Sequence changes in a minibinder against Escherichia coli Rof

The target was protein Rof from Escherichia coli: MNDTYQPINCDDYDNLELACQHHLMLTLELKDGEKLQAKASDLVSRKNVEYLVVEAAGETRELRLDKITSFSHPEIGTVVVSES

The starting minibinder was: GPSERALRANYARLLEKLSRTAAEVRRVFGEEELQRLMDAAAAEAKRNLGIPVRIYFDPDRDEAVLELDPSYSVTQAINAARVIKLFLRRQLQ

A model of the two together, with the target as the first chain:
């Protein structure tokens, strides 16, 4: 319940910025075990929580950055997201 | 969650990245426009996060200096710096 947002490592964030800039199709694994392939669209913040905006199968989703276990793309490699 | 030391290390690296971004904006747009853009970025951080911040560029150190009330947490400082950096990066695109 008290799932307080923790900012992710700034280098991991920078890789997400690159993914959004180039509209990369990422393979994502979430902390709940969900795996998906989605195009990185934008990075947004609301109320001190940061989200990756992705598009998959015509649907837009916002994924909390601290709920992403890993993301990968051939241009980036595989990034295991850390809290610092 | 991460230790206070880890959060401060993350913040320090983020400020280094912010400084590089600000220096790039300065090269492309010049000193006066950099300050206008930094003021706009700080205003966006206040609107988005409710965190009043000031930012200016120190040309002697080639650094962006981010000022906020010391009562704010390191997490809040990171969030503010991140919003500002993203704002400035978007001006370069």
């Amino acid at each position: 319940m008290n799932d307080t947002y923790q900012p992710i490592n700034c280098d991991d964030y920078d890789n997400l910025e690159l993914a959004c800039q180039h509209h990369l199709m990422l393979t994502l694994e979430l902390k709940d075990g969900e795996k998906l392939q989605a195009k990185a669209s934008d990075l947004v913040s609301r109320k001190n929580v940061e989200y990756l905006v992705v598009e998959a199968a015509g649907e837009t989703r916002e994924l909390r950055l601290d709920k992403i276990t890993s993301f990968s793309h051939p241009e980036i490699g595989t990034v295991v997201v850390s809290e610092s | 969650g991460p230790s206070e030391r880890a959060l401060r290390a993350n913040y320090a690296r983020l400020l280094e990245k912010l400084s590089r971004t600000a220096a790039e904006v300065r090269r492309v747009f010049g000193e006066e426009e950099l300050q206008r853009l930094m003021d706009a970025a700080a205003a966006e951080a206040k609107r988005n996060l409710g965190i009043p911040v000031r930012i200016y560029f120190d040309p002697d150190r080639d650094e962006a200096v981010l000022e906020l009330d010391p009562s704010y947490s390191v997490t809040q400082a990171i969030n503010a710096a991140r919003v500002i950096k993203l704002f400035l990066r978007r001006q370069l695109q």

All structures and the effects of all changes came from computational prediction, not from measurement.

The first mutant changed binder Arg13 to Asn in helix 1, where the arginine had formed a salt bridge with target Asp11. Predicted affinity fell slightly, and the change was dropped. The asparagine only grazed target Cys10, so it probably offered little in place of the lost bridge.

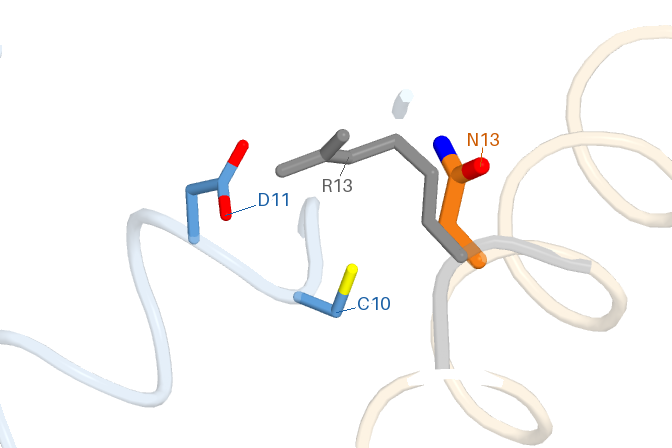
Arg13 to Asn beside target Cys10 and Asp11, with the old side chain gray, the new one orange and target residues blue. Here and below, any dashes link polar atoms that lie close in one sampled model; a bond that most other predictions lack is treated as absent in the text.

Changing binder Arg13 to His replaced the same partner of target Asp11. This mutant came out about level with the start and was not kept. Histidine rested against target Cys10, and binder Arg89 gained a salt bridge to target Glu17, which may have made up for the missing arginine.

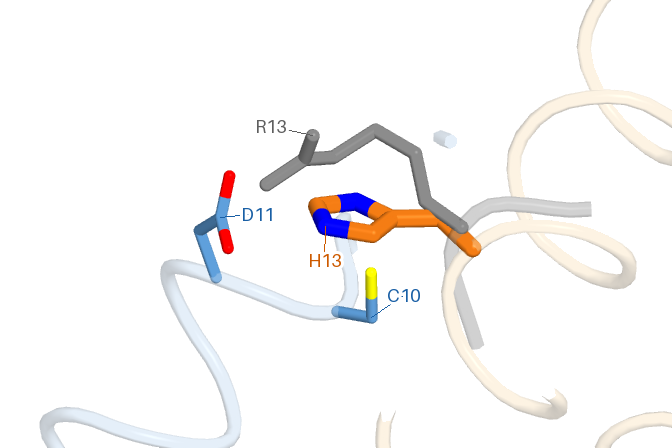
Arg13 to His beside target Cys10 and Asp11.

The next mutant combined binder Arg13 to Asn with Arg82 to Asn. Arg82, in helix 3, had hydrogen-bonded to the backbone of target Ile8, lain against Tyr13 and formed a salt bridge with Glu50. The pair came out far behind the start in the prediction. The binder could not be placed reliably on Rof, leaving no contacts to interpret. In this sequence it apparently could not spare both arginines.

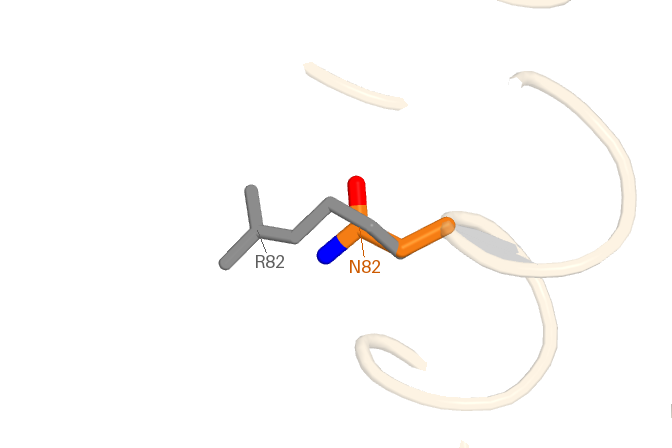
Arg82 to Asn, with the old binder superimposed on the new pose.

At the binder's C-terminus, Gln93 to Gly removed a side chain that had just brushed target Gln21. Predicted affinity was essentially unchanged, and glutamine stayed. Glycine made similarly faint contact, suggesting that this end contributed little.

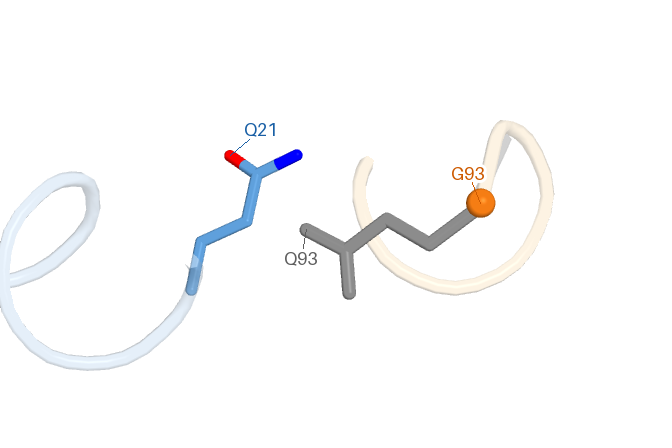
Gln93 to Gly near target Gln21.

Binder Asn79 to His altered a helix 3 residue that had hydrogen-bonded to both the backbone and the side chain of Asn48 in a target loop. Predicted affinity fell, so the start remained the best design so far. Histidine touched target Tyr5, Pro7 and Asn48 without those hydrogen bonds. Its rigid, polar ring may have fitted too poorly to repay their loss.

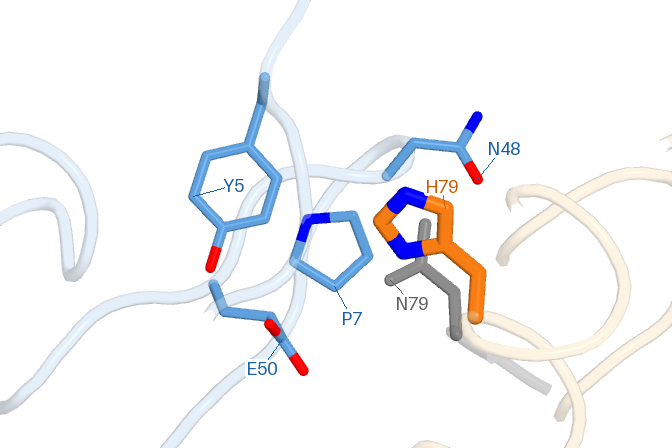
Asn79 to His among target Tyr5, Pro7, Asn48 and Glu50.

Three binder changes came together next: Tyr11 to Phe, Arg13 to Asn and Asn79 to Leu. Tyr11 had made no lasting contact with Rof, while Arg13 had paired with target Asp11 and Asn79 with target Asn48. The mutant came out ahead in the prediction and became the best design so far. Leu79 nestled against target Tyr5, Asn48 and Glu50, Asn13 met target Cys10, and Phe11 stayed out of contact. Nonpolar packing by leucine was a plausible reason, since Asn13 alone had not helped, but the leucine was never tested separately.

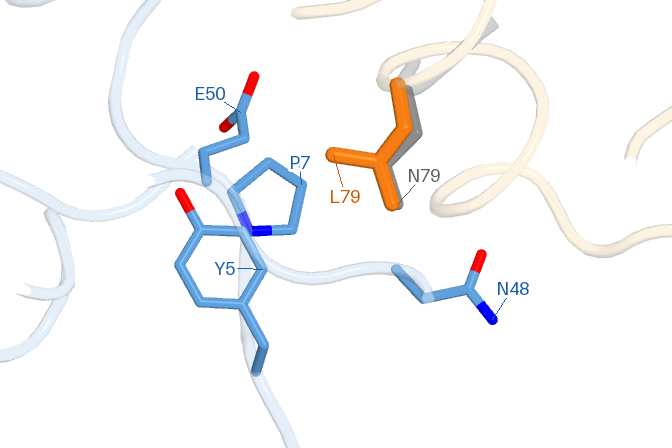
Asn79 to Leu among target Tyr5, Pro7, Asn48 and Glu50.

On that new background, binder Lys85 to Arg exchanged a helix 3 residue that had formed salt bridges with target Asp14 and Glu17. The prediction hardly moved, and lysine was retained. Arginine bridged only to Asp14, while binder Arg89 came against Glu17. Either positive side chain seemed acceptable opposite this acidic helix.

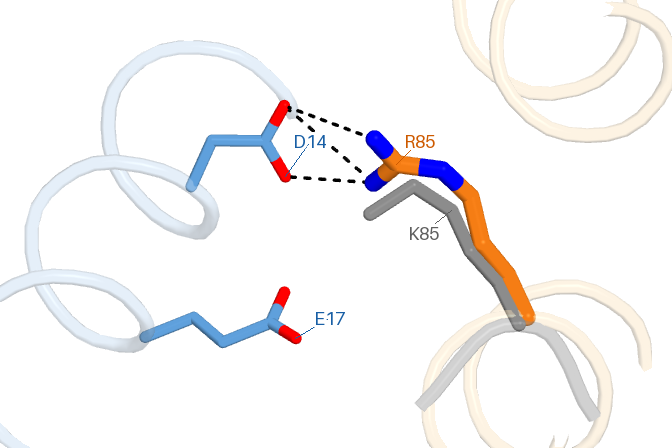
Lys85 to Arg opposite target Asp14 and Glu17.

In binder helix 1, Asn10 to Val was paired with Asn13 to Tyr. Asn10 had hydrogen-bonded to the backbone of target Ile8 and Cys10 and touched Ser84, and Asn13 had lain against target Cys10. Predicted affinity fell sharply, and both changes were discarded. Valine still touched Ser84 and tyrosine still touched Cys10, but the backbone hydrogen bonds were gone, as was the bridge from binder Lys85 to target Asp14. Valine's lack of a polar group was a likely cause, though the bulky tyrosine could have contributed.

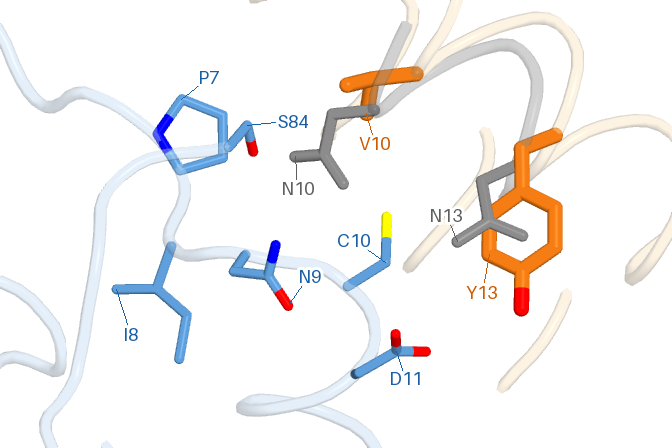
Asn10 to Val and Asn13 to Tyr beside target Pro7 through Asp11 and Ser84.

Another mutant changed binder Asn10 to Gln, Arg82 to Lys and Leu86 to Lys. Asn10 had held the target backbone at Ile8 and Cys10, Arg82 had engaged target Ile8, Tyr13 and Glu50, and Leu86 in helix 3 had covered target Glu17 and Leu43. It finished far behind the best design so far in the prediction. Gln10 hydrogen-bonded to target Ser84 instead of its former partners, Lys82 kept much of arginine's role, and Lys86 bridged to target Asp42. Glutamine may have been too long for its site, or a charge may have suited position 86 poorly, but these effects could not be separated.

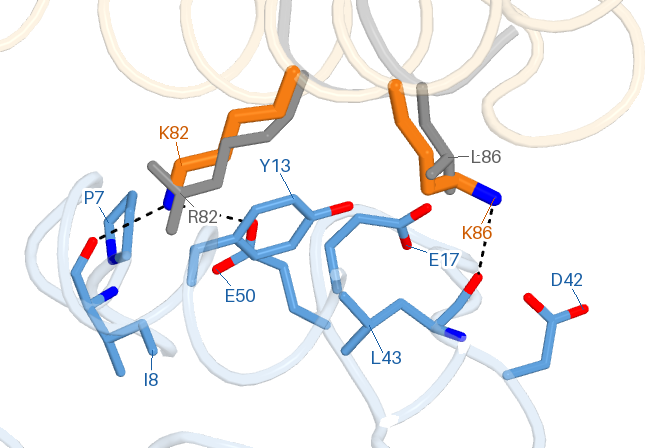
Arg82 to Lys and Leu86 to Lys with target Ile8, Tyr13, Glu17, Asp42, Leu43 and Glu50.

Binder Ala40 to Glu and Glu44 to Lys both lay in helix 2, at positions without persistent target contact. Predicted affinity rose slightly, making this the best design so far. Neither new residue engaged Rof, so the contacts did not explain the gain. Opposite charges about one turn apart can stabilize a helix, which might have happened here.

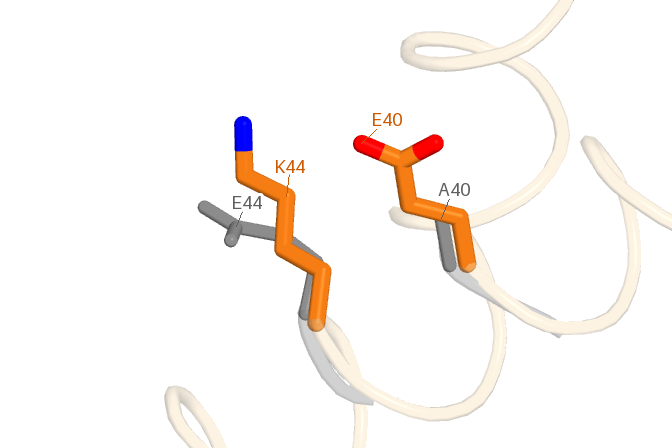
Ala40 to Glu and Glu44 to Lys on the binder.

The following mutant carried binder Thr21 to Ile in helix 1, Arg54 to Val in the first strand, and Arg82 to Glu. Only Arg82 had consistently touched the target, at Ile8, Tyr13 and Glu50. A large fall in predicted affinity followed, and none of the changes was kept. No dependable binding arrangement emerged. Repulsion between the new glutamate and target Glu50 was a reasonable suspicion, although the other changes could have disturbed the fold.

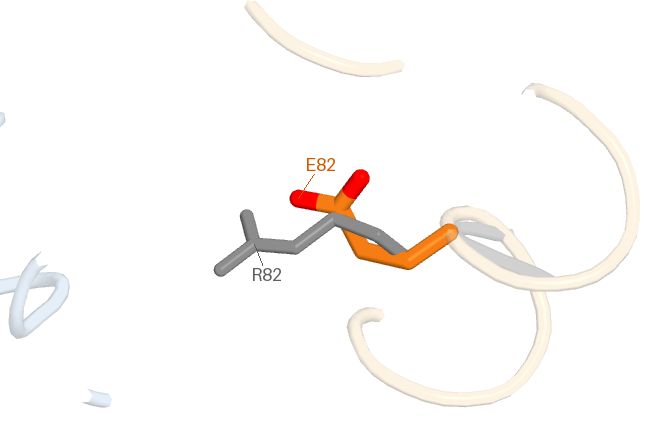
Arg82 to Glu, with the old binder overlaid on the new pose.

Binder Asn13 to Lys, Leu14 to Ala and Asn48 to Ser were then tried together. Asn13 had rested on target Cys10, Leu14 had skimmed the same residue, and the binder's Asn48, in helix 2, had lightly touched target Ser45, Arg46 and Lys47. This mutant came out behind in the prediction and was set aside. Lys13 restored the salt bridge to target Asp11, while Ala14 and Ser48 remained marginal contacts. The contacts gave no clear explanation, but the smaller side chains may have weakened the binder's own packing.

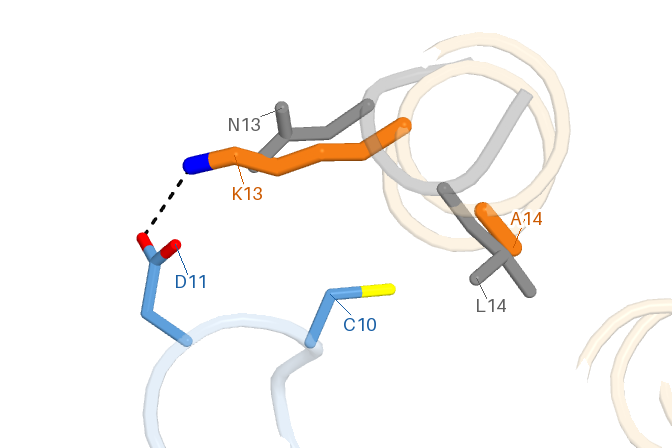
Asn13 to Lys and Leu14 to Ala near target Cys10 and Asp11.

Next, binder Phe11 to Tyr restored the original residue at a position out of contact, and Thr75 to Ile replaced a helix 3 residue lying against target Pro7. The prediction was about even, and the best design so far stood. Isoleucine met Pro7 as threonine had, suggesting that either branched side chain could serve. The result also hinted that Phe11 had mattered little to the earlier gain.

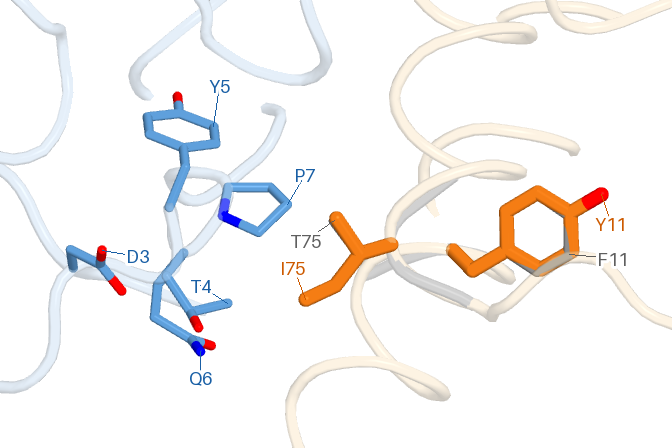
Thr75 to Ile and Phe11 to Tyr, with target Asp3 through Pro7.

Binder Arg82 to Ala, made alone, cut back the side chain that had reached target Ile8, Tyr13 and Glu50. Predicted affinity dropped steeply, and the change was rejected. The binder's position on Rof became uncertain. A methyl group presumably could neither cover Tyr13 nor give Glu50 a polar partner.

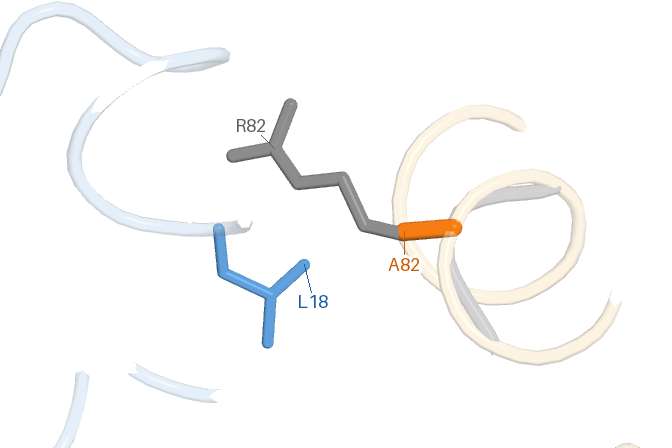
Arg82 to Ala with target Leu18, the old binder superimposed on the new pose.

Binder Arg82 to Asn was also made alone, at the same site facing target Ile8, Tyr13 and Glu50. It came out ahead in the prediction and was kept. Asparagine lay against Tyr13 and hydrogen-bonded to Glu50, while binder Asn10 gained a hydrogen bond to the backbone of target Ser84, and binder Leu14 and Arg89 settled against target Cys10 and Glu17, respectively. A shorter polar side chain may have let the helices sit closer. The same change had come out far behind when combined with Asn13 in the starting sequence, so its value apparently depended on the other changes adopted since. Nearby Leu79 was the likeliest support, though this was not isolated.

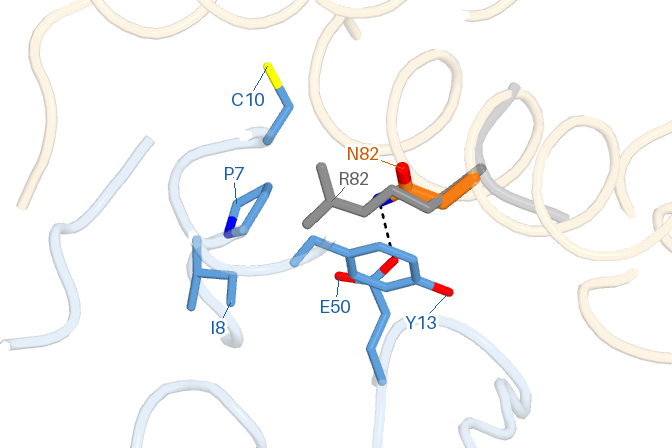
Arg82 to Asn among target Pro7, Ile8, Cys10, Tyr13 and Glu50.

This last mutant was the best overall, with predicted affinity far above that of the start. It carried Tyr11 to Phe, Arg13 to Asn, Ala40 to Glu, Glu44 to Lys, Asn79 to Leu and Arg82 to Asn.

Its sequence was: GPSERALRANFANLLEKLSRTAAEVRRVFGEEELQRLMDEAAAKAKRNLGIPVRIYFDPDRDEAVLELDPSYSVTQAILAANVIKLFLRRQLQ

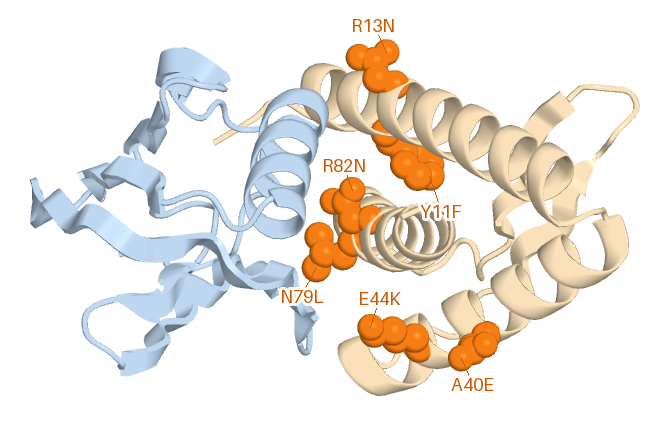
The final complex, with Rof pale blue, the binder pale orange and side chains that differ from the start as orange spheres.

Taken together, the predictions favored a binder that met Rof's acidic residues with positive charge and its N-terminal loop with close packing and backbone hydrogen bonds. Binder Lys17 paired with target Asp11 and Asp14, Lys85 with target Asp14 and Glu17, Arg89 with target Glu17, and Arg90 with target Asp42. Binder Leu7, Thr75, Ile78 and Leu79 gathered around target Pro7, and the best designs had leucine at position 79, where histidine lowered predicted affinity. They also kept Asn10 against the target backbone, Leu14 by target Cys10 and Leu86 by target Leu43, although these three were only ever changed alongside other residues.

At binder position 82, the predictions favored a side chain able to touch target Tyr13 and donate a hydrogen bond to Glu50: arginine at first, and asparagine once the other changes were in place. They argued against alanine there and, less certainly, against glutamate there or any loss of Asn10's backbone hydrogen bonds. Binder positions 13, 75 and 93 tolerated some variation, and an added salt bridge did not guarantee a rise in predicted affinity.